# Side-chain swaps in a minibinder against a bacterial nucleotidyltransferase family protein

Target sequence: MKKYYDPGNGTLSKEVIEKALSRLAQLLKERNRRVELVAAGGVISVLMFGSRRMTRDIDVIIPPKDKEIISELVDQVAEEQKLPKGQHAWLNDGVSFFGLQTKSNKQIFMHPNLVVYTASWYELLGMKLSGAWRRDADYHDAVHILRQIGNNNKSQTLVMSMKYRNFSPYVDDDTFTKRFNRTWSDAFDDFD

Starting binder: GISYDTFQDLKDDLYKSQYVYFILNEMLKSGKLSGLTTEQVKELKEIVKKIIIALDEILDANE

The predicted pose of the binder on its target:
Amino acid sequence: MKKYYDPGNGTLSKEVIEKALSRLAQLLKERNRRVELVAAGGVISVLMFGSRRMTRDIDVIIPPKDKEIISELVDQVAEEQKLPKGQHAWLNDGVSFFGLQTKSNKQIFMHPNLVVYTASWYELLGMKLSGAWRRDADYHDAVHILRQIGNNNKSQTLVMSMKYRNFSPYVDDDTFTKRFNRTWSDAFDDFD
Amino acid sequence: GISYDTFQDLKDDLYKSQYVYFILNEMLKSGKLSGLTTEQVKELKEIVKKIIIALDEILDANE
């Protein structure tokens, strides 16, 4: 039997995401469960920055104790709302292969039974500054991330984000520093 | 273009490759090579670099 293919040509809007997350939270409430997830990728641009209209999925780290129930309920929401289900569901743990280790204190979704945090701003910034930079969206997201971190300590922000350069083959430390300084200028100098 | 599932499979492979690239860099930095020579780790790093670039280009073309 063919898997149901939702129009996940990668286009989850803010409204679709919020509806799906709200339903997931309601189902968790019915099971008397509370789950905390850590998100990376396009969902942050859609829900928090408003810099992107659509994303393909919600990419999260799921605590091991919650993987079974989340998988079950994610598929249930997918069936109800005509979203991708299974291994590549609308909400999945693909980013766990990347090795994200920390979370921020910022929430992109909050409900008593479901909280979705962003990954560490330093991890996200480091990844954005280390890419191929083929698209303006990556640069604009880096500006947004810097504004979340703030301008209290430029050198510390550089040091903390630079360690994530080693995930990418595109930039060395000098190129990373040049990208960081340019992005810092746009985030804080003469534009606030 | 490619199907949703294929795109997501390639994205997962990119994530895995980036993590391996990071681990190889940490091995070279620390000198803890897990029984490999420095030359072998550098060779693996070049292979993984090519994989990352290829996957990234495929995903970008299908965005």
């Amino acid at each position: 039997m063919k898997k149901y293919y939702d129009p996940g040509n990668g286009t989850l809007s803010k409204e679709v995401i919020e509806k799906a997350l709200s339903r997931l939270a309601q189902l968790l409430k019915e099971r008397n469960r509370r789950v905390e997830l850590v998100a990376a990728g396009g969902v942050i641009s859609v829900l928090m920055f408003g810099s992107r209209r659509m994303t393909r999925d919600i990419d999260v780290i799921i605590p091991p104790k919650d993987k079974e129930i989340i998988s079950e309920l994610v598929d249930q929401v997918a069936e109800e709302q005509k979203l991708p289900k299974g291994q590549h569901a609308w909400l999945n743990d693909g980013v766990s292969f990347f090795g994200l280790q920390t979370k921020s204190n910022k929430q992109i979704f909050m409900h008593p039974n479901l909280v979705v945090y962003t990954a560490s701003w330093y991890e996200l910034l480091g990844m954005k500054l280390s890419g191929a930079w083929r698209r303006d969206a990556d640069y604009h997201d880096a500006v947004h991330i810097l504004r979340q971190i703030g301008n209290n300590n430029k050198s510390q922000t550089l040091v903390m984000s630079m360690k994530y350069r080693n995930f990418s083959p595109y930039v060395d430390d000098d190129t990373f520093t040049k990208r960081f300084n340019r992005t810092w200028s746009d985030a804080f100098d003469d534009f606030d | 273009g490619i199907s949703y599932d294929t795109f997501q499979d390639l994205k997962d492979d990119l994530y895995k490759s980036q993590y391996v690239y990071f681990i190889l860099n940490e091995m070279l930095k620390s000198g803890k090579l897990s029984g490999l020579t420095t030359e072998q780790v550098k060779e693996l790093k070049e292979i993984v670099k090519k994989i990352i670039i290829a996957l990234d280009e495929i995903l970008d073309a299908n965005e």

All structures and binding outcomes here come from computation, and none has been measured.

## Phe22 to Leu and Ile53 to Phe

In the starting binder, Phe22 rests against the target's Asn166 and Phe167, and Ile53 against its Tyr170. The double mutant ranks far worse and cannot be placed reliably on the target. Leu may leave a gap, or the new ring at 53 may crowd its neighbors, but the two effects can't be separated.

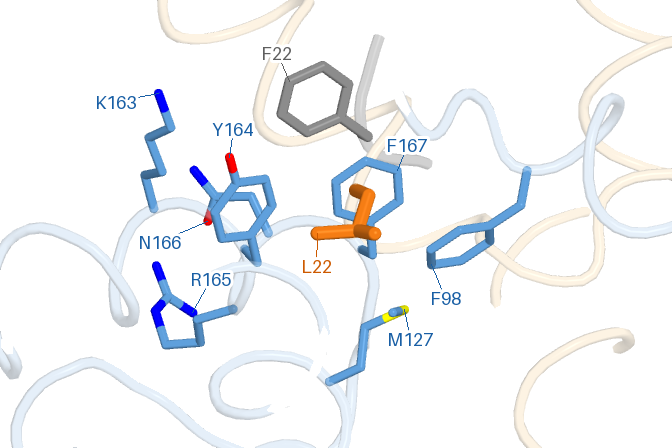
Phe22 to Leu, overlaid on the earlier pose, with the old side chain gray, the new one orange and target residues, including Asn166 and Phe167, blue. In every panel, a dashed line is a polar contact in that particular model; some don't hold up in repeat predictions, and the text doesn't count them.

## Lys16 to Val

Lys16, on the binder's first helix, leans on target Phe97. With Val, predicted affinity is about the same, so Lys stays. Val reaches the same ring, which suggests that this contact needs only some hydrocarbon surface.

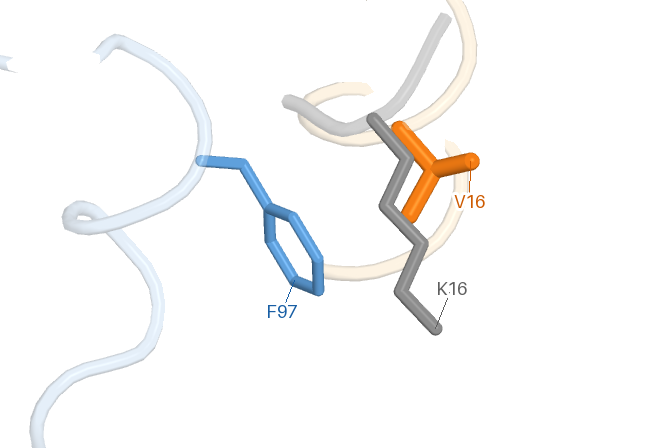
Lys16 to Val beside target Phe97.

## Tyr21 to Asn

Binder Tyr21 lies along the target's Phe167, Ser168 and Pro169. Swapping it for Asn makes predicted affinity far lower. No dependable binding arrangement emerges, probably because a short amide cannot cover the surface that the ring does.

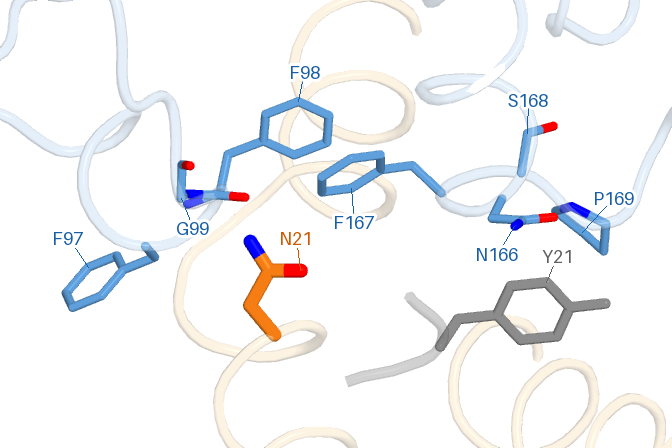
Tyr21 to Asn, overlaid on the earlier pose near target Phe167, Ser168 and Pro169.

## Lys49 to Ala

Lys49, on the binder's second helix, touches target Pro169. The Ala mutant ranks better and becomes the best design so far.

Ala keeps the proline contact and binder Ile53 now joins in, while binder Asp60 stops resting against target Arg134. A methyl group may let the helix settle more snugly on this loop than a long, charged chain does, and Ala also favors helix formation.

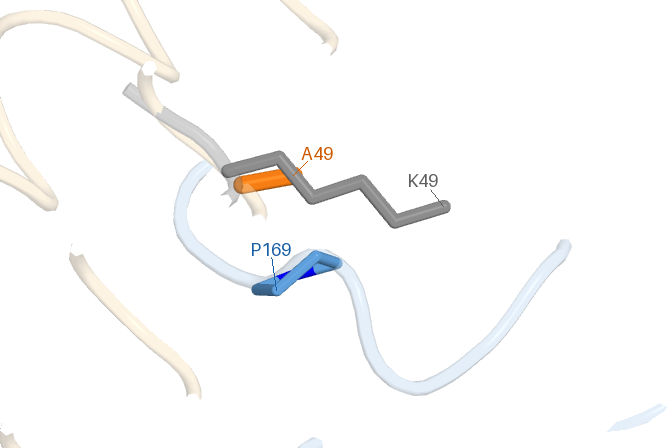
Lys49 to Ala beside target Pro169.

## Lys11 to Arg and Ala49 to Lys

Binder Lys11 forms salt bridges with the target's Asp57 and Asp59, and binder Ala49 sits against target Pro169. This pair ranks far worse than the best design so far, and its placement is uncertain. The starting binder docks with Lys49, so suspicion falls on Arg11, whose broad tip may fit the aspartates poorly despite keeping the charge. That swap is not tested alone.

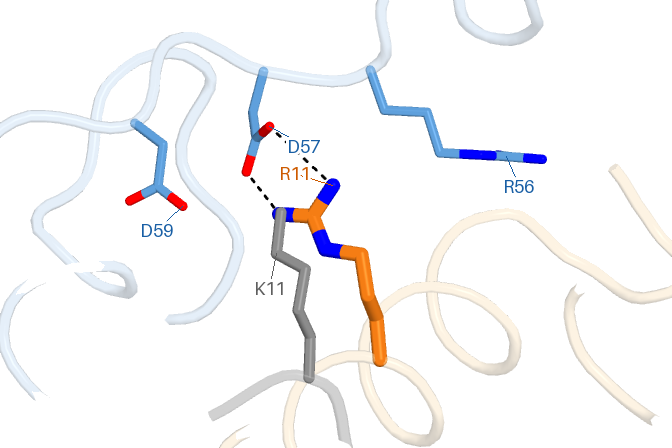
Lys11 to Arg near target Arg56, Asp57 and Asp59.

## Lys16 to Phe

Here an aromatic ring replaces the binder lysine that touches target Phe97. The ranking hardly moves, and the swap is not kept. Phe16 meets Phe97 too, and binder Asp60 regains its contact with target Arg134. With Lys, Val and Phe all comparable, position 16 looks permissive.

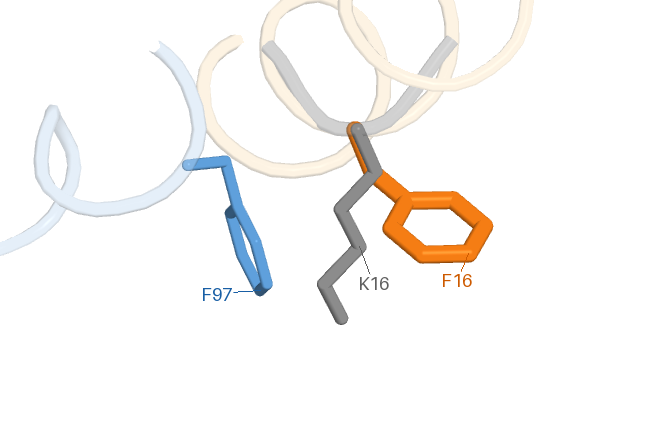
Lys16 to Phe beside target Phe97.

## Tyr4 to Phe and Lys11 to Pro

Binder Tyr4 contacts the target's Pro84 and His88 and hydrogen bonds to the His88 backbone, while binder Lys11 pairs with target Asp57 and Asp59. Predicted affinity is far lower after these swaps, with no trustworthy complex to inspect. Either could contribute: Phe lacks the hydroxyl, and Pro both removes the charge and tends to break a helix.

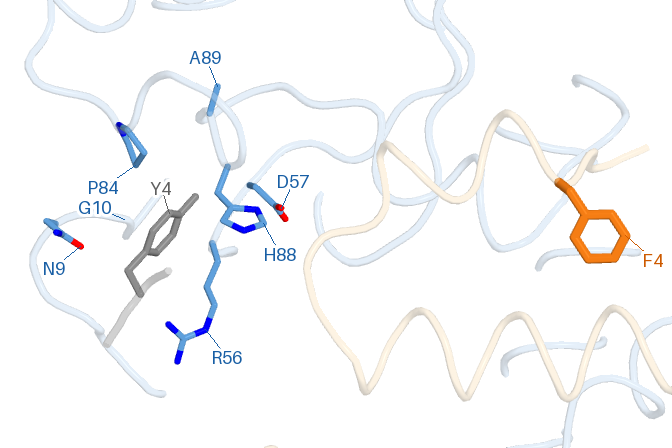
Tyr4 to Phe, overlaid on the earlier pose near target Pro84 and His88.

## Asp5 to Ser and Tyr21 to Thr

In the best design so far, Asp5 touches target His88, and Tyr21 spans the target stretch from Asn166 to Pro169. The mutant ranks far worse and finds no convincing position. Given the Asn result, losing Tyr21 is the likelier cause, although Ser5 may play a part.

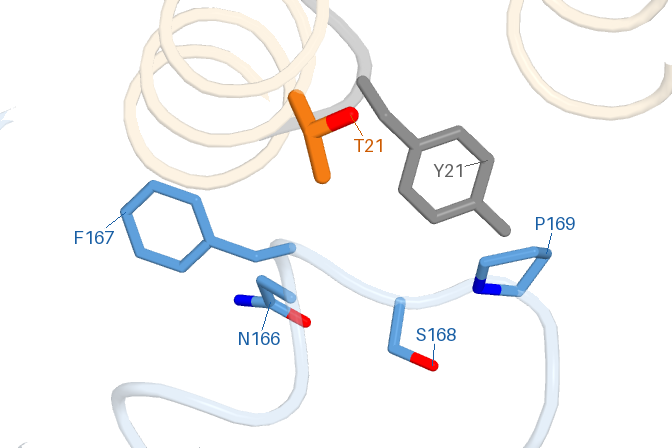
Tyr21 to Thr, overlaid on the earlier pose along target Asn166 through Pro169.

## Tyr21 to Phe

This swap removes only the hydroxyl from the binder ring lying along target Asn166 through Pro169. Predicted affinity comes out far lower, and the binding mode is unresolved. An aromatic ring alone apparently isn't enough. The contacts don't explain why, since they include no hydrogen bond from Tyr21 to the target.

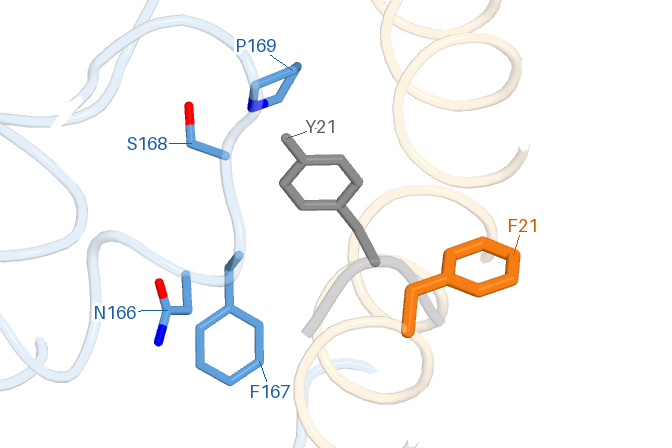
Tyr21 to Phe, overlaid on the earlier pose along target Asn166 through Pro169.

## Gln8 to Ser and Ala49 to Tyr

Binder Gln8 hydrogen bonds to target Asp57 and touches target His88, while binder Ala49 meets target Pro169. Together the swaps rank far worse, leaving no reliable interface. Ser may be too short to reach Asp57, and Tyr may be too bulky beside the proline.

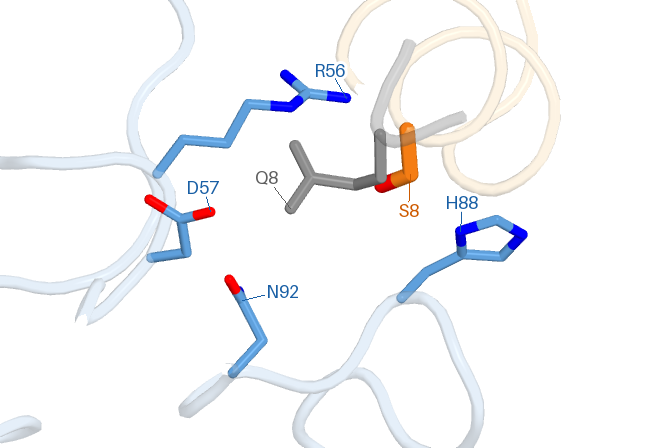
Gln8 to Ser near target Asp57 and His88.

## Tyr15 to His

Binder Tyr15 hydrogen bonds to the target's Asp59 and nestles against its Gly94, Val95 and Phe98. His leaves predicted affinity essentially unchanged, so Tyr is retained.

The smaller ring touches only Val95. Binder Lys16, Gln18 and Glu63 also lose their respective contacts with target Phe97, Phe98 and Arg52. The contacts give no clear reason why these losses cost so little.

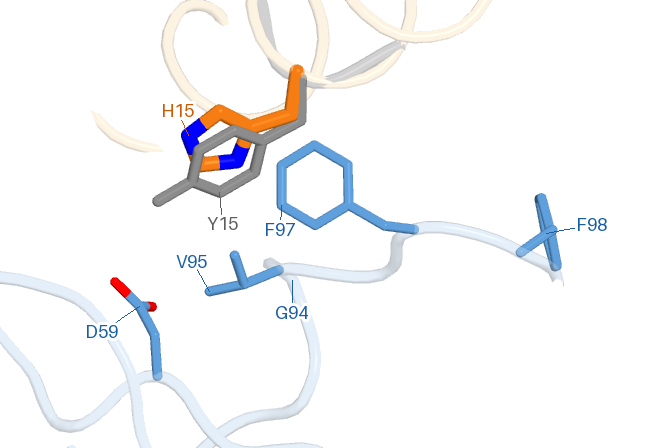
Tyr15 to His among target Asp59, Gly94, Val95, Phe97 and Phe98.

## Tyr21 to Leu and Asp56 to Glu

Binder Tyr21 covers target Asn166 through Pro169. Binder Asp56 forms a salt bridge with target Arg134, and both touches and hydrogen bonds to target Tyr170. The result ranks far worse.

Leu21 reaches only Ser168 and Pro169, and Glu56 holds Tyr170 but loses the salt bridge. Binder Ala49 also leaves Pro169. A new hydrogen bond from binder Glu26 to Asn166 and a salt bridge from binder Asp60 to Arg134 apparently don't compensate. Losing Tyr21 fits the earlier pattern, though Glu56 may add to the damage.

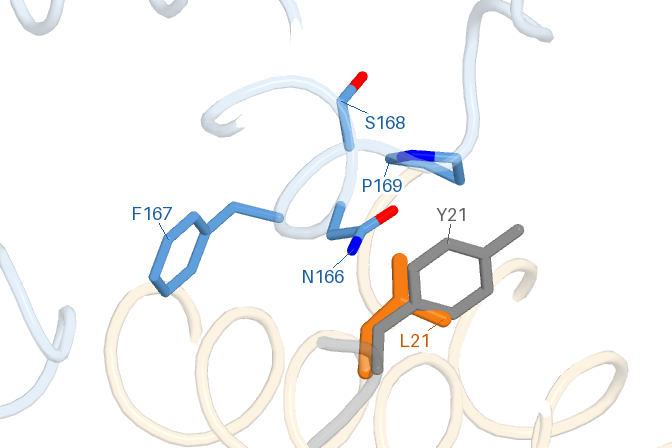
Tyr21 to Leu along target Asn166 through Pro169.

## Glu57 to Tyr and Glu63 to Tyr

Binder Glu57 only grazes target Arg134, and the terminal Glu63 forms a salt bridge with target Arg52. This mutant is about level with the best design so far and is set aside.

Tyr57 remains peripheral. Tyr63 trades the salt bridge for a hydrogen bond to the target's Asp6 and contacts with its Gly8, Asn9 and Arg135, while binder Tyr4 picks up target Arg56. The gains and losses may simply cancel.

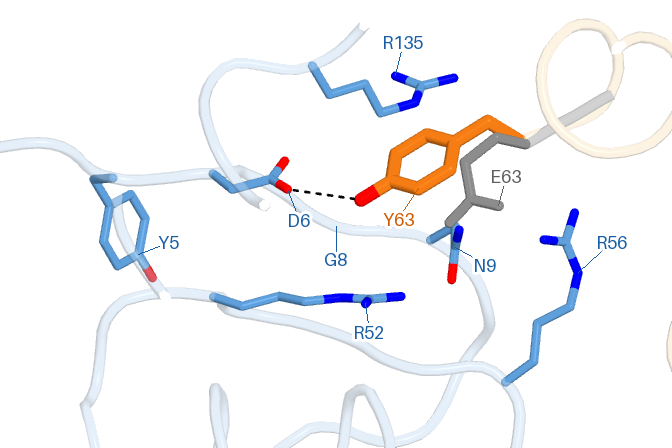
Glu63 to Tyr near target Asp6, Gly8, Asn9, Arg52 and Arg135.

## Gln8 to Met and Asp12 to Phe

Binder Gln8 hydrogen bonds to target Asp57 and contacts target His88, whereas binder Asp12 scarcely reaches the target's His88, Gly94 and Phe97. Predicted affinity holds steady, and neither swap is adopted here.

Met8 touches Asp57 and His88 without the hydrogen bond. Phe12 lies against target His88, Asn92 and Gly94, and binder Asp5 gains a hydrogen bond to His88. Better packing at 12 may be offset by the lost polar bond at 8.

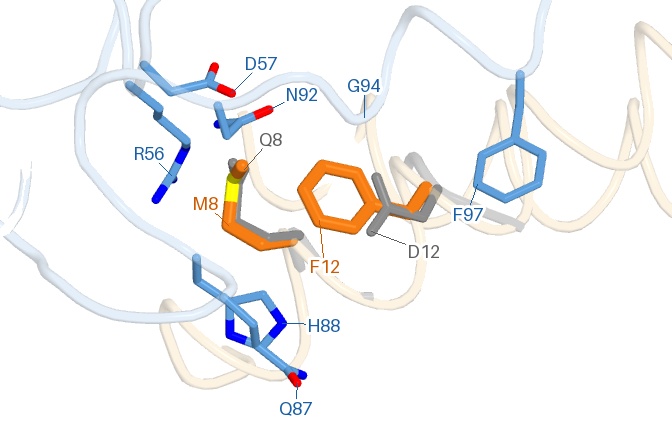
Gln8 to Met and Asp12 to Phe near target Asp57, His88, Asn92 and Gly94.

## Tyr4 to Arg and Asp12 to Phe

Binder Tyr4 rests on target Pro84 and His88, bonding to the latter's backbone, and binder Asp12 only brushes target His88, Gly94 and Phe97. Predicted affinity is higher, making this the best design so far, with both swaps carried forward.

Arg4 keeps the Pro84 contact and hydrogen bonds to the backbones of both target Arg56 and His88. Phe12 now sits against His88, Gly94 and Phe97, and binder Asp5 hydrogen bonds to His88. Arg's several donors plausibly bridge two target loops while Phe fills an underused aromatic patch, but neither swap is tested alone.

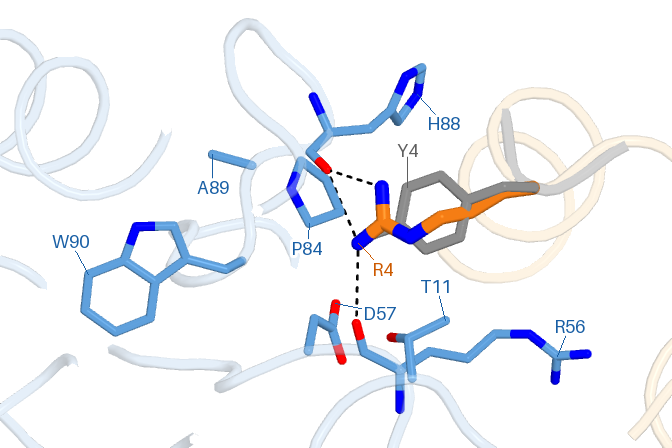
Tyr4 to Arg near target Arg56, Pro84 and His88.

## Phe7 to Tyr and Ala49 to Lys

Binder Phe7 lies against target Arg56, and binder Ala49 against target Pro169. The mutant ranks worse, so both swaps are dropped.

The new side chains keep those partners, but binder Asp5 loses its hydrogen bond to target His88, and binder Phe12 and Tyr21 lose touch with target Phe97 and Asn166, respectively. Lys49 may shift how the binder sits, consistent with the earlier preference for Ala, though Tyr7 could contribute.

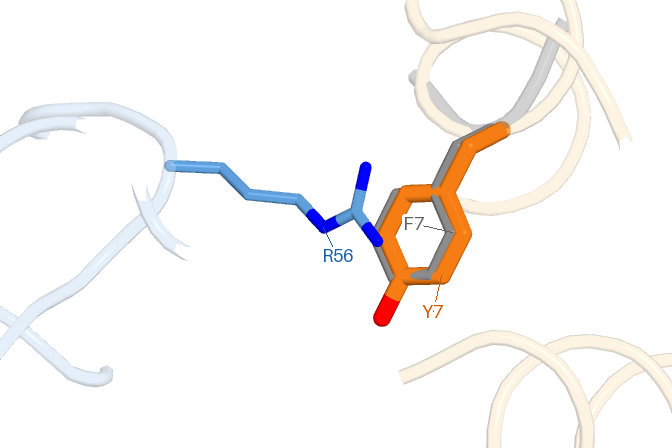
Phe7 to Tyr beside target Arg56.

## What this target wants from a binder

The best design overall carries Tyr4 to Arg, Asp12 to Phe and Lys49 to Ala. It ranks far better than the start, and its interface is predicted with confidence.

Final binder: GISRDTFQDLKFDLYKSQYVYFILNEMLKSGKLSGLTTEQVKELKEIVAKIIIALDEILDANE

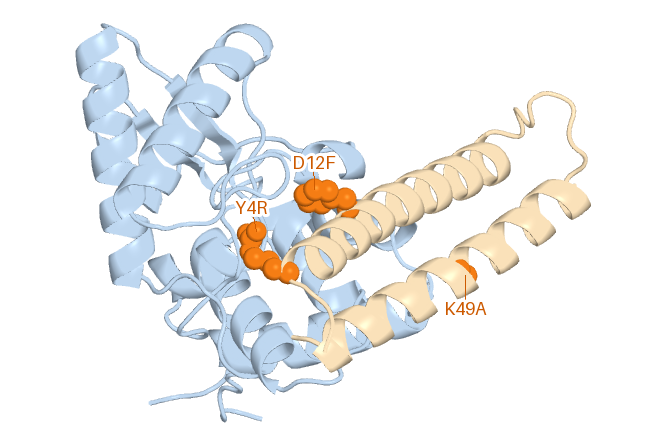
The final complex, with the target pale blue, the binder pale orange and the side chains that differ from the start as orange spheres.

Along the target's Asn166 to Tyr170 stretch, the predictions favor Tyr at binder position 21 and a small side chain at 49. Every mutant lacking Tyr21 ranks far worse, even with Phe, and Ala49 is the only improvement shown by a single swap. Binder Phe22, Ile53 and Asp56 also contact this stretch and look worth keeping, though they are changed only in pairs.

Near the start of the binder's first helix, the predictions favor Arg4 and Phe12 together, offering hydrogen bond donors to the target's loop backbones and a ring to its His88 and Phe97. Paired swaps also suggest keeping polar Gln8 and positive Lys11 opposite the acidic patch of target Asp57 and Asp59.

Binder positions 15, 16, 57 and 63 tolerate the swaps tried without a predicted gain. The predictions argue against replacing Tyr21 and, less directly, against bulk at 49 or Arg or Pro at 11.